Mutating a nanobody against a DUF5063 domain-containing protein

An aspartate on a strand of the target, a DUF5063 domain-containing protein, holds its negative charge between two nearby phenylalanines. The starting nanobody covers this patch and the surrounding loops mainly with its CDR2 and CDR3. All structures here are modeled, and every verdict on binding is a prediction drawn from them, not a measurement.

Target sequence: MEFNLDDALNELVTNNKLDEAINLAEDKLSELPKTDFHKILGKDLKHLAVGLSEYLELFYKSAREQIDVKALYAEMNGFTINYDLWFVDLFAFAELGGLDDFDWLADYDVPSEKSMVINGLEELQEAYRDYLENDKGSDEALTEAFEVCELIIILRLHELFKEARKLAITQKANWGKVPLFVTAHDSGLLYEVRA

Starting nanobody: QVQLQESGGGLVQAGGSLRLSCAASAANFSNYDLGWYRQAPGKERAAAAAAFWNGFTFAADSVKGRFTISRDNAKNTVYLQMNSLKPEDTAVYYCAADGHGPGGKTYWGQGTQVTVSS

This is the structural model for those sequences.
């Protein structure tokens, strides 16, 4: 069986080994010829943690007026369809579904009314814009870097949500104990947020 | 299950306008992110514009200021108003609907040809 970076990252993320997953993906990118996607190396999103915790708290309060919230899901928009604005949306569920089939995450009970903008990745947004607008998909090395960079951004999003949950637990916010799942649109790299 | 039907394509002179429509058969249409993609000869399919479920819109640099996407959730329809058309806008235009969730599905229409003559 050939090595598959996506499968390796999914295994690590499922076992709550985010640091190892980030290191693996960054090592993979570092092995590739240098591109503008390499600007992701060493960047994190932790500057957003306080704002994200507040966004989750406000959403949870609103959602619990409508349902008994048993689970939360967060989804970042797809990187290639909108390189001008990256954001996350939140979804709340009246029932926690099975952990062996995540199709129920598409069948939410309450969506957020507003999105939270993800800032700090503008150089990467420009790299995606250049790749797409200048039709660079025939460059195999550049395409591989493009794909690995997407995985790294998702892992940094996972890390951000882990930090926001730590804040919620410290502040004894009620959403901090609700099962929370995170990925990006059209990605199978799903993280159940744990301490 | 989502089915999408595009209409409004055709031949137009440079500088002209067209309005594309996409009718959707979908429960919960308002929950989908909607997009118009295009594929020019010899090129890969690329997003031209998107209308996200949350009200944000996107337009690719090549069409900003000329193309406007809009959606009417009551009619399960998304539109692309294309103004100041250029020969490089010649492409097959596809309507797409994206659901949320891990491994989310993209549903595609059949495509409609837009040809801009100089």
């Amino acid at each position: 069986m050939e090595f598959n970076l996506d499968d390796a990252l999914n295994e690590l993320v499922t076992n709550n080994k985010l640091d190892e997953a980030i290191n693996l993906a960054e090592d993979k990118l570092s092995e590739l010829p240098k591109t503008d996607f390499h600007k992701i190396l060493g960047k994190d999103l932790k500057h957003l943690a306080v704002g994200l915790s507040e966004y989750l708290e406000l959403f949870y309060k609103s959602a619990r007026e409508q349902i008994d919230v048993k689970a939360l899901y967060a989804e970042m928009n797809g990187f290639t369809i909108n390189y001008d604005l990256w954001f996350v949306d939140l979804f709340a569920f009246a029932e926690l579904g099975g952990l062996d089939d995540f199709d129920w995450l598409a069948d939410y009970d309450v969506p957020s009314e507003k999105s939270m903008v993800i800032n700090g990745l503008e150089e990467l947004q420009e790299a995606y814009r250049d790749y797409l607008e200048n039709d660079k998909g025939s460059d195999e090395a550049l395409t591989e870097a493009f794909e690995v960079c997407e995985l790294i951004i998702i892992l940094r999003l996972h890390e951000l949500f882990k930090e926001a949950r730590k804040l919620a637990i410290t502040q004894k916010a009620n959403w901090g104990k609700v099962p929370l799942f995170v990925t990006a649109h059209d990605s199978g790299l799903l993280y159940e947020v744990r301490a | 299950q989502v089915q999408l039907q595009e209409s409004g394509g055709g031949l137009v002179q440079a500088g002209g306008s067209l309005r594309l429509s996409c009718a959707a058969s979908a429960a919960n249409f308002s929950n989908y992110d909607l997009g118009w993609y295009r594929q020019a000869p010899g090129k890969e399919r690329a997003a031209a514009a998107a209308a996200f479920w949350n009200g944000f819109t996107f337009a690719a640099d090549s069409v900003k200021g000329r193309f406007t996407i809009s959606r009417d959730n009551a009619k399960n329809t998304v539109y692309l108003q294309m103004n100041s058309l250029k020969p490089e806008d010649t492409a097959v235009y596809y309507c797409a609907a994206d659901g949320h969730g891990p491994g989310g599905k993209t549903y595609w229409g059949q495509g409609t040809q837009v040809t801009v003559s100089s």

Residues are numbered sequentially along each chain, not by an antibody scheme. Each variant is made from the running best, initially the starting nanobody.

Variant 1. F56Y+P102N is predicted to be a large regression from the running best. Binder Phe56 in CDR2 lies against target Leu85 and Phe87, and binder Pro102 in CDR3 against target Leu105. After mutation, the nanobody cannot be placed reliably. Both mutations add polarity at hydrophobic contacts, a plausible cost, but their effects cannot be separated.

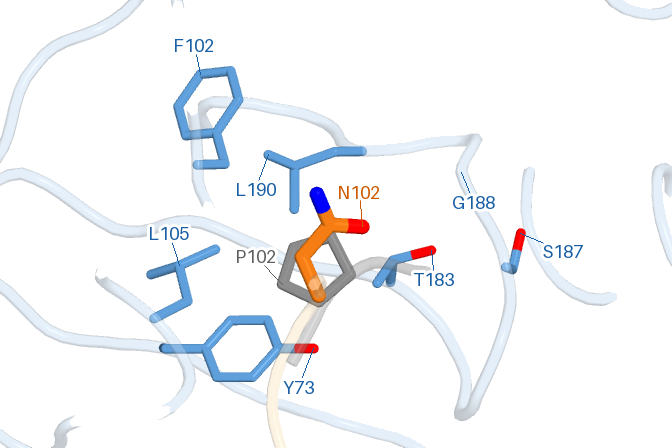
P102N near target Tyr73, Phe102 and Leu105, with the old side chain gray, the new one orange and target residues blue. The close-ups each come from a single predicted structure, whose polar contacts are dashed; some don't hold up in repeat predictions, and the text doesn't count them.

Variant 2. Grafting H100Y onto the running best greatly loosens its predicted grip. Binder His100 in CDR3 hydrogen-bonds to target Glu75 and rests against it and Phe91. Tyrosine keeps both neighbors but bonds to target Asp89 instead. The longer side chain may fit these strand residues less well.

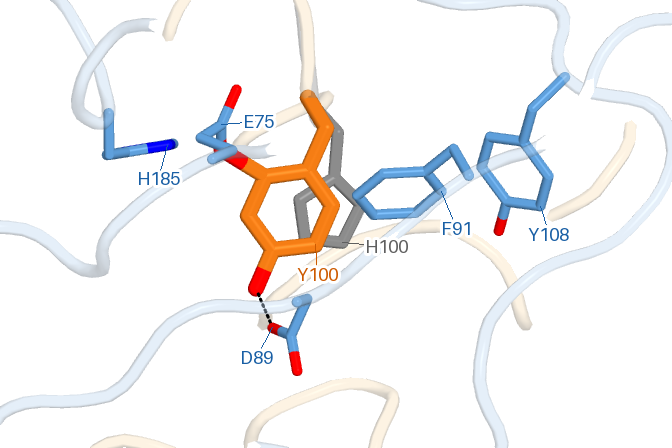
H100Y with target Glu75, Asp89 and Phe91.

Variant 3. Per the model, binding after N31S+H100Y moves sharply downward. Binder Asn31 in CDR1 originally hydrogen-bonds to target Tyr108, but the variant gives no dependable pose in which to trace contacts. Since H100Y is costly alone, this says little about serine.

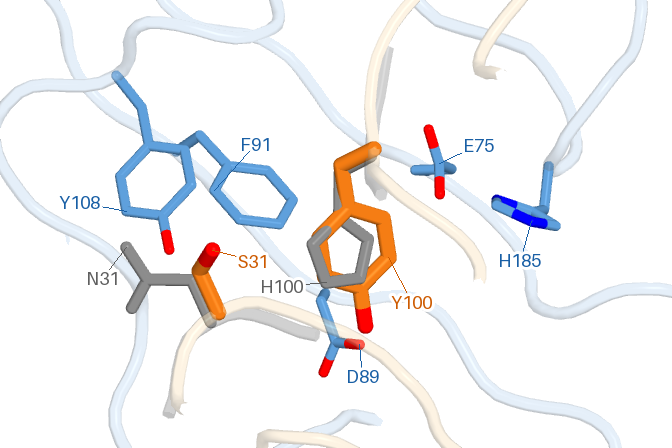
N31S+H100Y with target Glu75, Phe91 and Tyr108.

Variant 4. F52Y+G104A is a predicted improvement and becomes the running best. Binder Phe52 in CDR2 contacts target Ile81, Asn82 and Phe87, of which tyrosine keeps only Phe87 in this model. In CDR3, binder Gly104 has no steady partner, while alanine grazes target Ala106. These contacts do not explain the gain, and neither mutation can claim it alone.

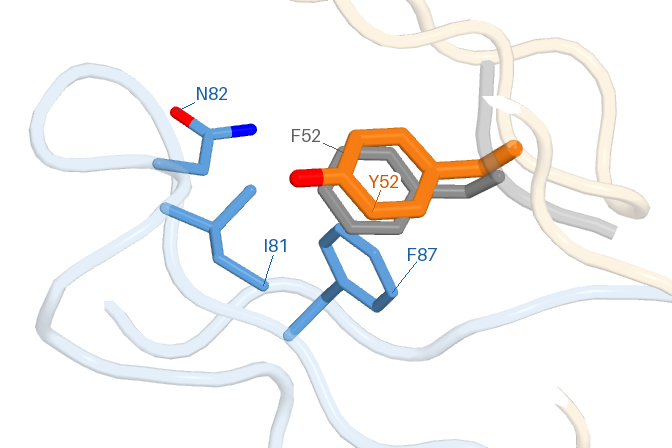
F52Y with target Ile81, Asn82 and Phe87.

Variant 5. Adding F58M+P102F greatly weakens the modeled hold on the target. Binder Phe58 in CDR2 covers the target loop at Ile81, Asn82 and Tyr83. Methionine meets Tyr83 and Asp84 instead, and binder Asp61 loses its backbone hydrogen bond to target Tyr83. Phenylalanine at binder position 102 keeps proline's contacts with target Tyr73, Phe102 and Leu105, trades Tyr191 for Thr183 and Leu190, and bonds through its backbone to Glu75. Either mutation could be responsible.

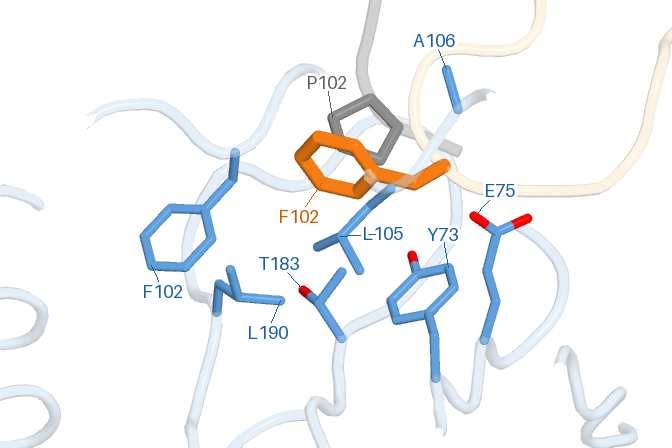
P102F with target Tyr73, Phe102, Leu105 and Leu190.

Variant 6. Computed binding after F56Y moves downward. The ring's target partners change from Leu85 and Phe87 to Asp84 and Leu85, and the nanobody shifts. Binder Trp53 leaves target Asp89 and Pro111 for Leu85 and Phe87, giving up its hydrogen bond. The added hydroxyl may suit this hydrophobic patch poorly enough to displace neighboring contacts.

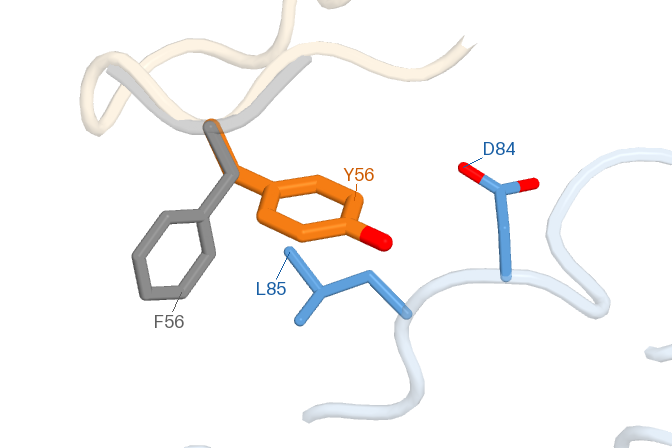
F56Y with target Asp84 and Leu85, the old binder laid onto the new pose.

Variant 7. F58Y is a predicted regression from the running best. Tyrosine hydrogen-bonds to the backbone of target Ile81 and stays against Asn82, but loses phenylalanine's packing with Ile81 and Tyr83. The new bond apparently does not repay what is lost, perhaps because polar groups must shed water to pair.

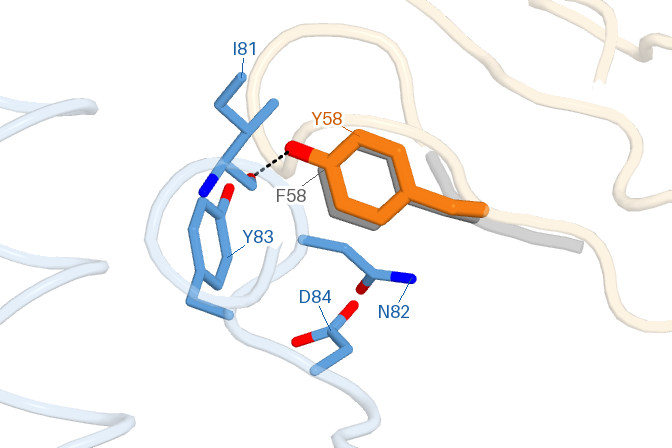
F58Y with target Ile81, Asn82 and Tyr83.

Variant 8. Grafting F58T onto the running best leaves its predicted grip about the same, and it is not kept. Threonine gives up the ring's contacts to touch and hydrogen-bond with target Asp84, while binder Asp61 loses its backbone bond to target Tyr83. The new polar contact may offset these losses, so a ring does not seem essential here.

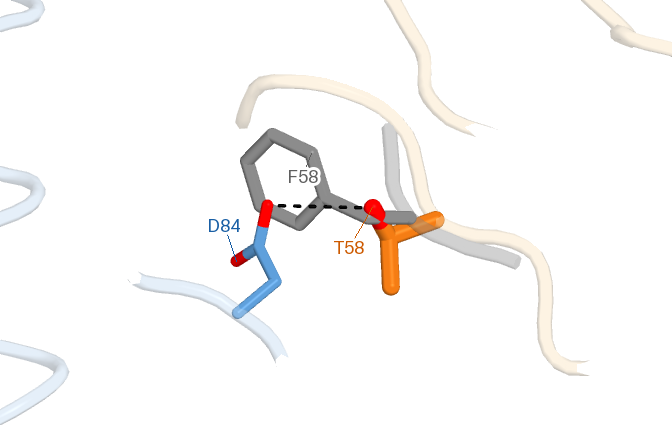
F58T with target Asp84, the old binder laid onto the new pose.

Variant 9. Per the model, binding after A104Q moves neither clearly up nor down. Alanine only brushes target Ala106, and glutamine finds no lasting partner, as might be expected at the edge of an interface. Binder Ala104 stays.

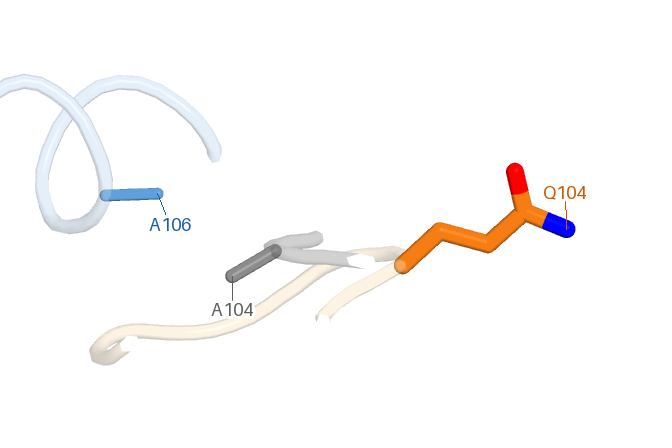
A104Q with target Ala106.

Variant 10. F58L is a large predicted regression. Leucine retains target Asn82 but not Ile81 or Tyr83, although binder framework residue Ala47 now touches Ile81. Hydrophobicity alone seems insufficient, since leucine offers neither phenylalanine's broad face nor threonine's hydrogen bond.

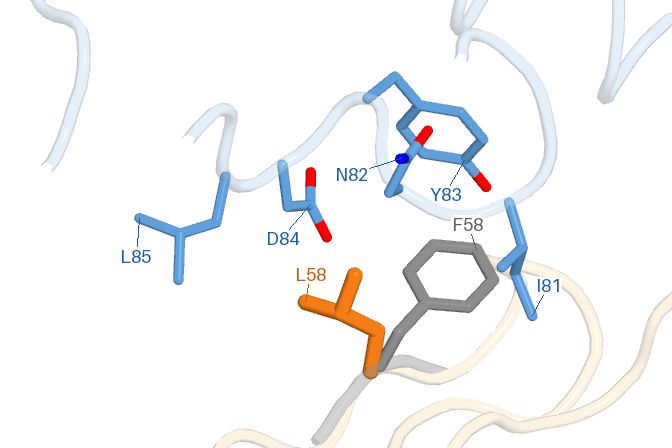
F58L with target Ile81, Asn82 and Tyr83.

Variant 11. Introducing G101F greatly loosens the modeled grip. Binder Gly101 in CDR3 hydrogen-bonds through its backbone to target Glu75, whereas phenylalanine loses that bond and only skims the glutamate. A new contact between binder Tyr37 and target Ile81 does not compensate. The bulky ring may keep the loop from approaching closely.

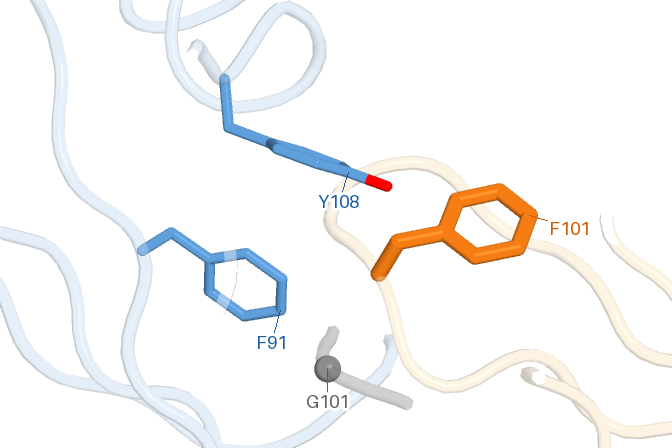
G101F with target Phe91 and Tyr108, the old binder laid onto the new pose.

Variant 12. Predicted binding after G101L falls steeply. No trustworthy pose emerges, so the fate of the backbone bond to target Glu75 is unknown. Together with G101F, this suggests that the position needs glycine's small size or its backbone freedom.

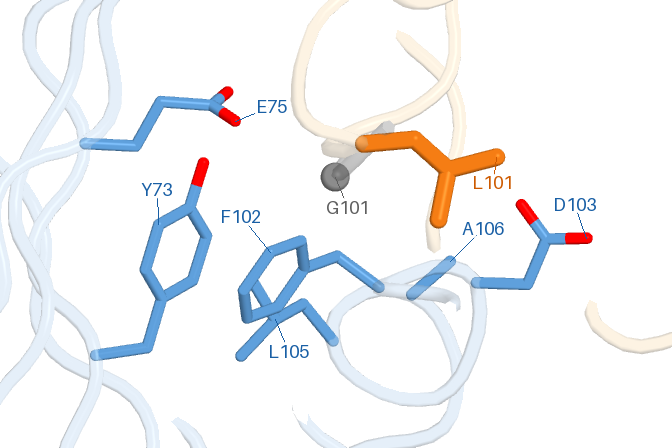
G101L with target Tyr73, Glu75 and Leu105.

Variant 13. F58W+G101S is computed to be a large step back. Tryptophan spans target Ile81 through Asp84 and hydrogen-bonds to Asn82 and Asp84. Serine keeps the backbone bond to target Glu75 and touches Ala106, while neighboring CDR3 residues gain contacts with target Thr183, Ser187 and Leu190. The richer contacts do not explain the result; strain from either mutation is one possibility.

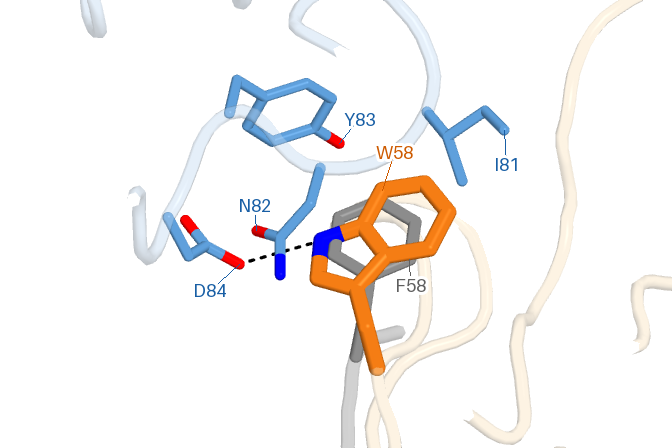
F58W with target Ile81, Asn82, Tyr83 and Asp84.

Variant 14. Grafting F58K+D98S onto the running best severely weakens its predicted hold. Binder Asp98 in CDR3 hydrogen-bonds to target His185 but sits near the like charge of Asp186. Serine would remove that repulsion while risking the bond, and lysine replaces the ring at position 58 with a flexible, charged chain. The complex cannot be modeled with confidence, so the cause remains open.

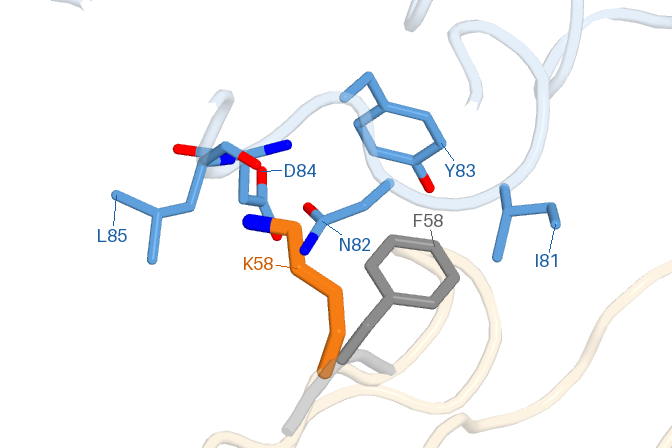
F58K with target Ile81 through Leu85, the variant laid onto the earlier design's pose.

Variant 15. Per the model, binding after W53R moves upward, making this the running best. Binder Trp53 in CDR2 hydrogen-bonds to target Asp89 and leans on it, Pro111 and Ser112. Arginine forms a salt bridge with Asp89 and hydrogen-bonds to both the backbone and side chain of Ser112. Binder Asn54 also settles against target Ser115, and binder Asp61 gains a hydrogen bond to target Tyr83. Pairing the aspartate with a positive charge is the likeliest source of the gain.

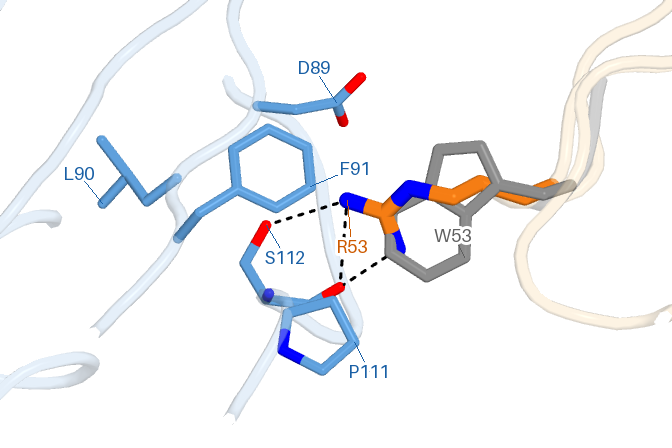
W53R with target Asp89, Pro111 and Ser112.

Variant 16. F56I brings essentially no predicted change from the running best and is not carried forward. Isoleucine preserves phenylalanine's contacts with target Leu85 and Phe87 but not Val117. Elsewhere, binder Pro102 trades target Tyr73 for Tyr191, and binder Asp61 loses its new bond to target Tyr83. A nonpolar side chain appears to suffice at position 56 without being aromatic.

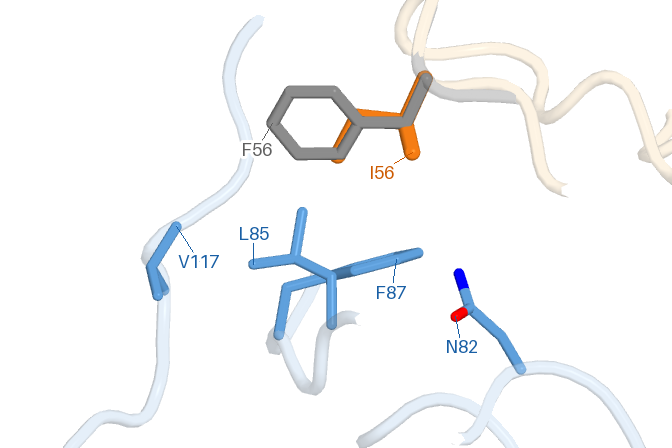
F56I with target Leu85, Phe87 and Val117.

The overall best is variant 15, which carries F52Y+W53R+G104A. Its interface is modeled confidently, and it is predicted to bind far better than the start.

Final nanobody: QVQLQESGGGLVQAGGSLRLSCAASAANFSNYDLGWYRQAPGKERAAAAAAYRNGFTFAADSVKGRFTISRDNAKNTVYLQMNSLKPEDTAVYYCAADGHGPGAKTYWGQGTQVTVSS

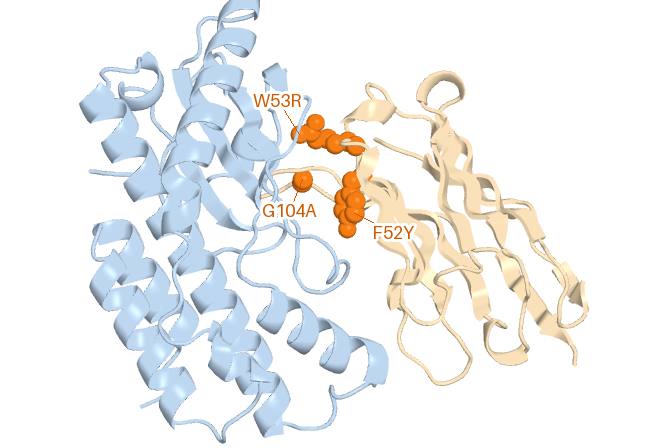
The final complex, with the target pale blue, the binder pale orange and the side chains of F52Y+W53R+G104A as orange spheres.

The predictions favor a CDR2 that combines charge pairing with nonpolar packing. Binder Arg53 meets target Asp89 and Ser112, while binder Asn54 bonds to target Ser115. Binder Tyr52, favored together with Ala104, contacts target Phe87 and, in the final model, hydrogen-bonds to Asn82. Position 56 suits phenylalanine or isoleucine against target Leu85 and Phe87, and position 58 suits phenylalanine along the target's Ile81 loop or threonine bonded to Asp84. In the framework, binder Asp61 and Lys64, neither of them varied, form salt bridges with target Arg129 and Asp84 respectively.

In CDR3, the predictions favor keeping His100 and Gly101 beside target Glu75. Binder Pro102 lies against a hydrophobic patch, though it is replaced only alongside other mutations. They argue against tyrosine at 56, 58 or 100, leucine at 58 and bulky side chains at 101, and against choosing a variant simply because it makes more contacts.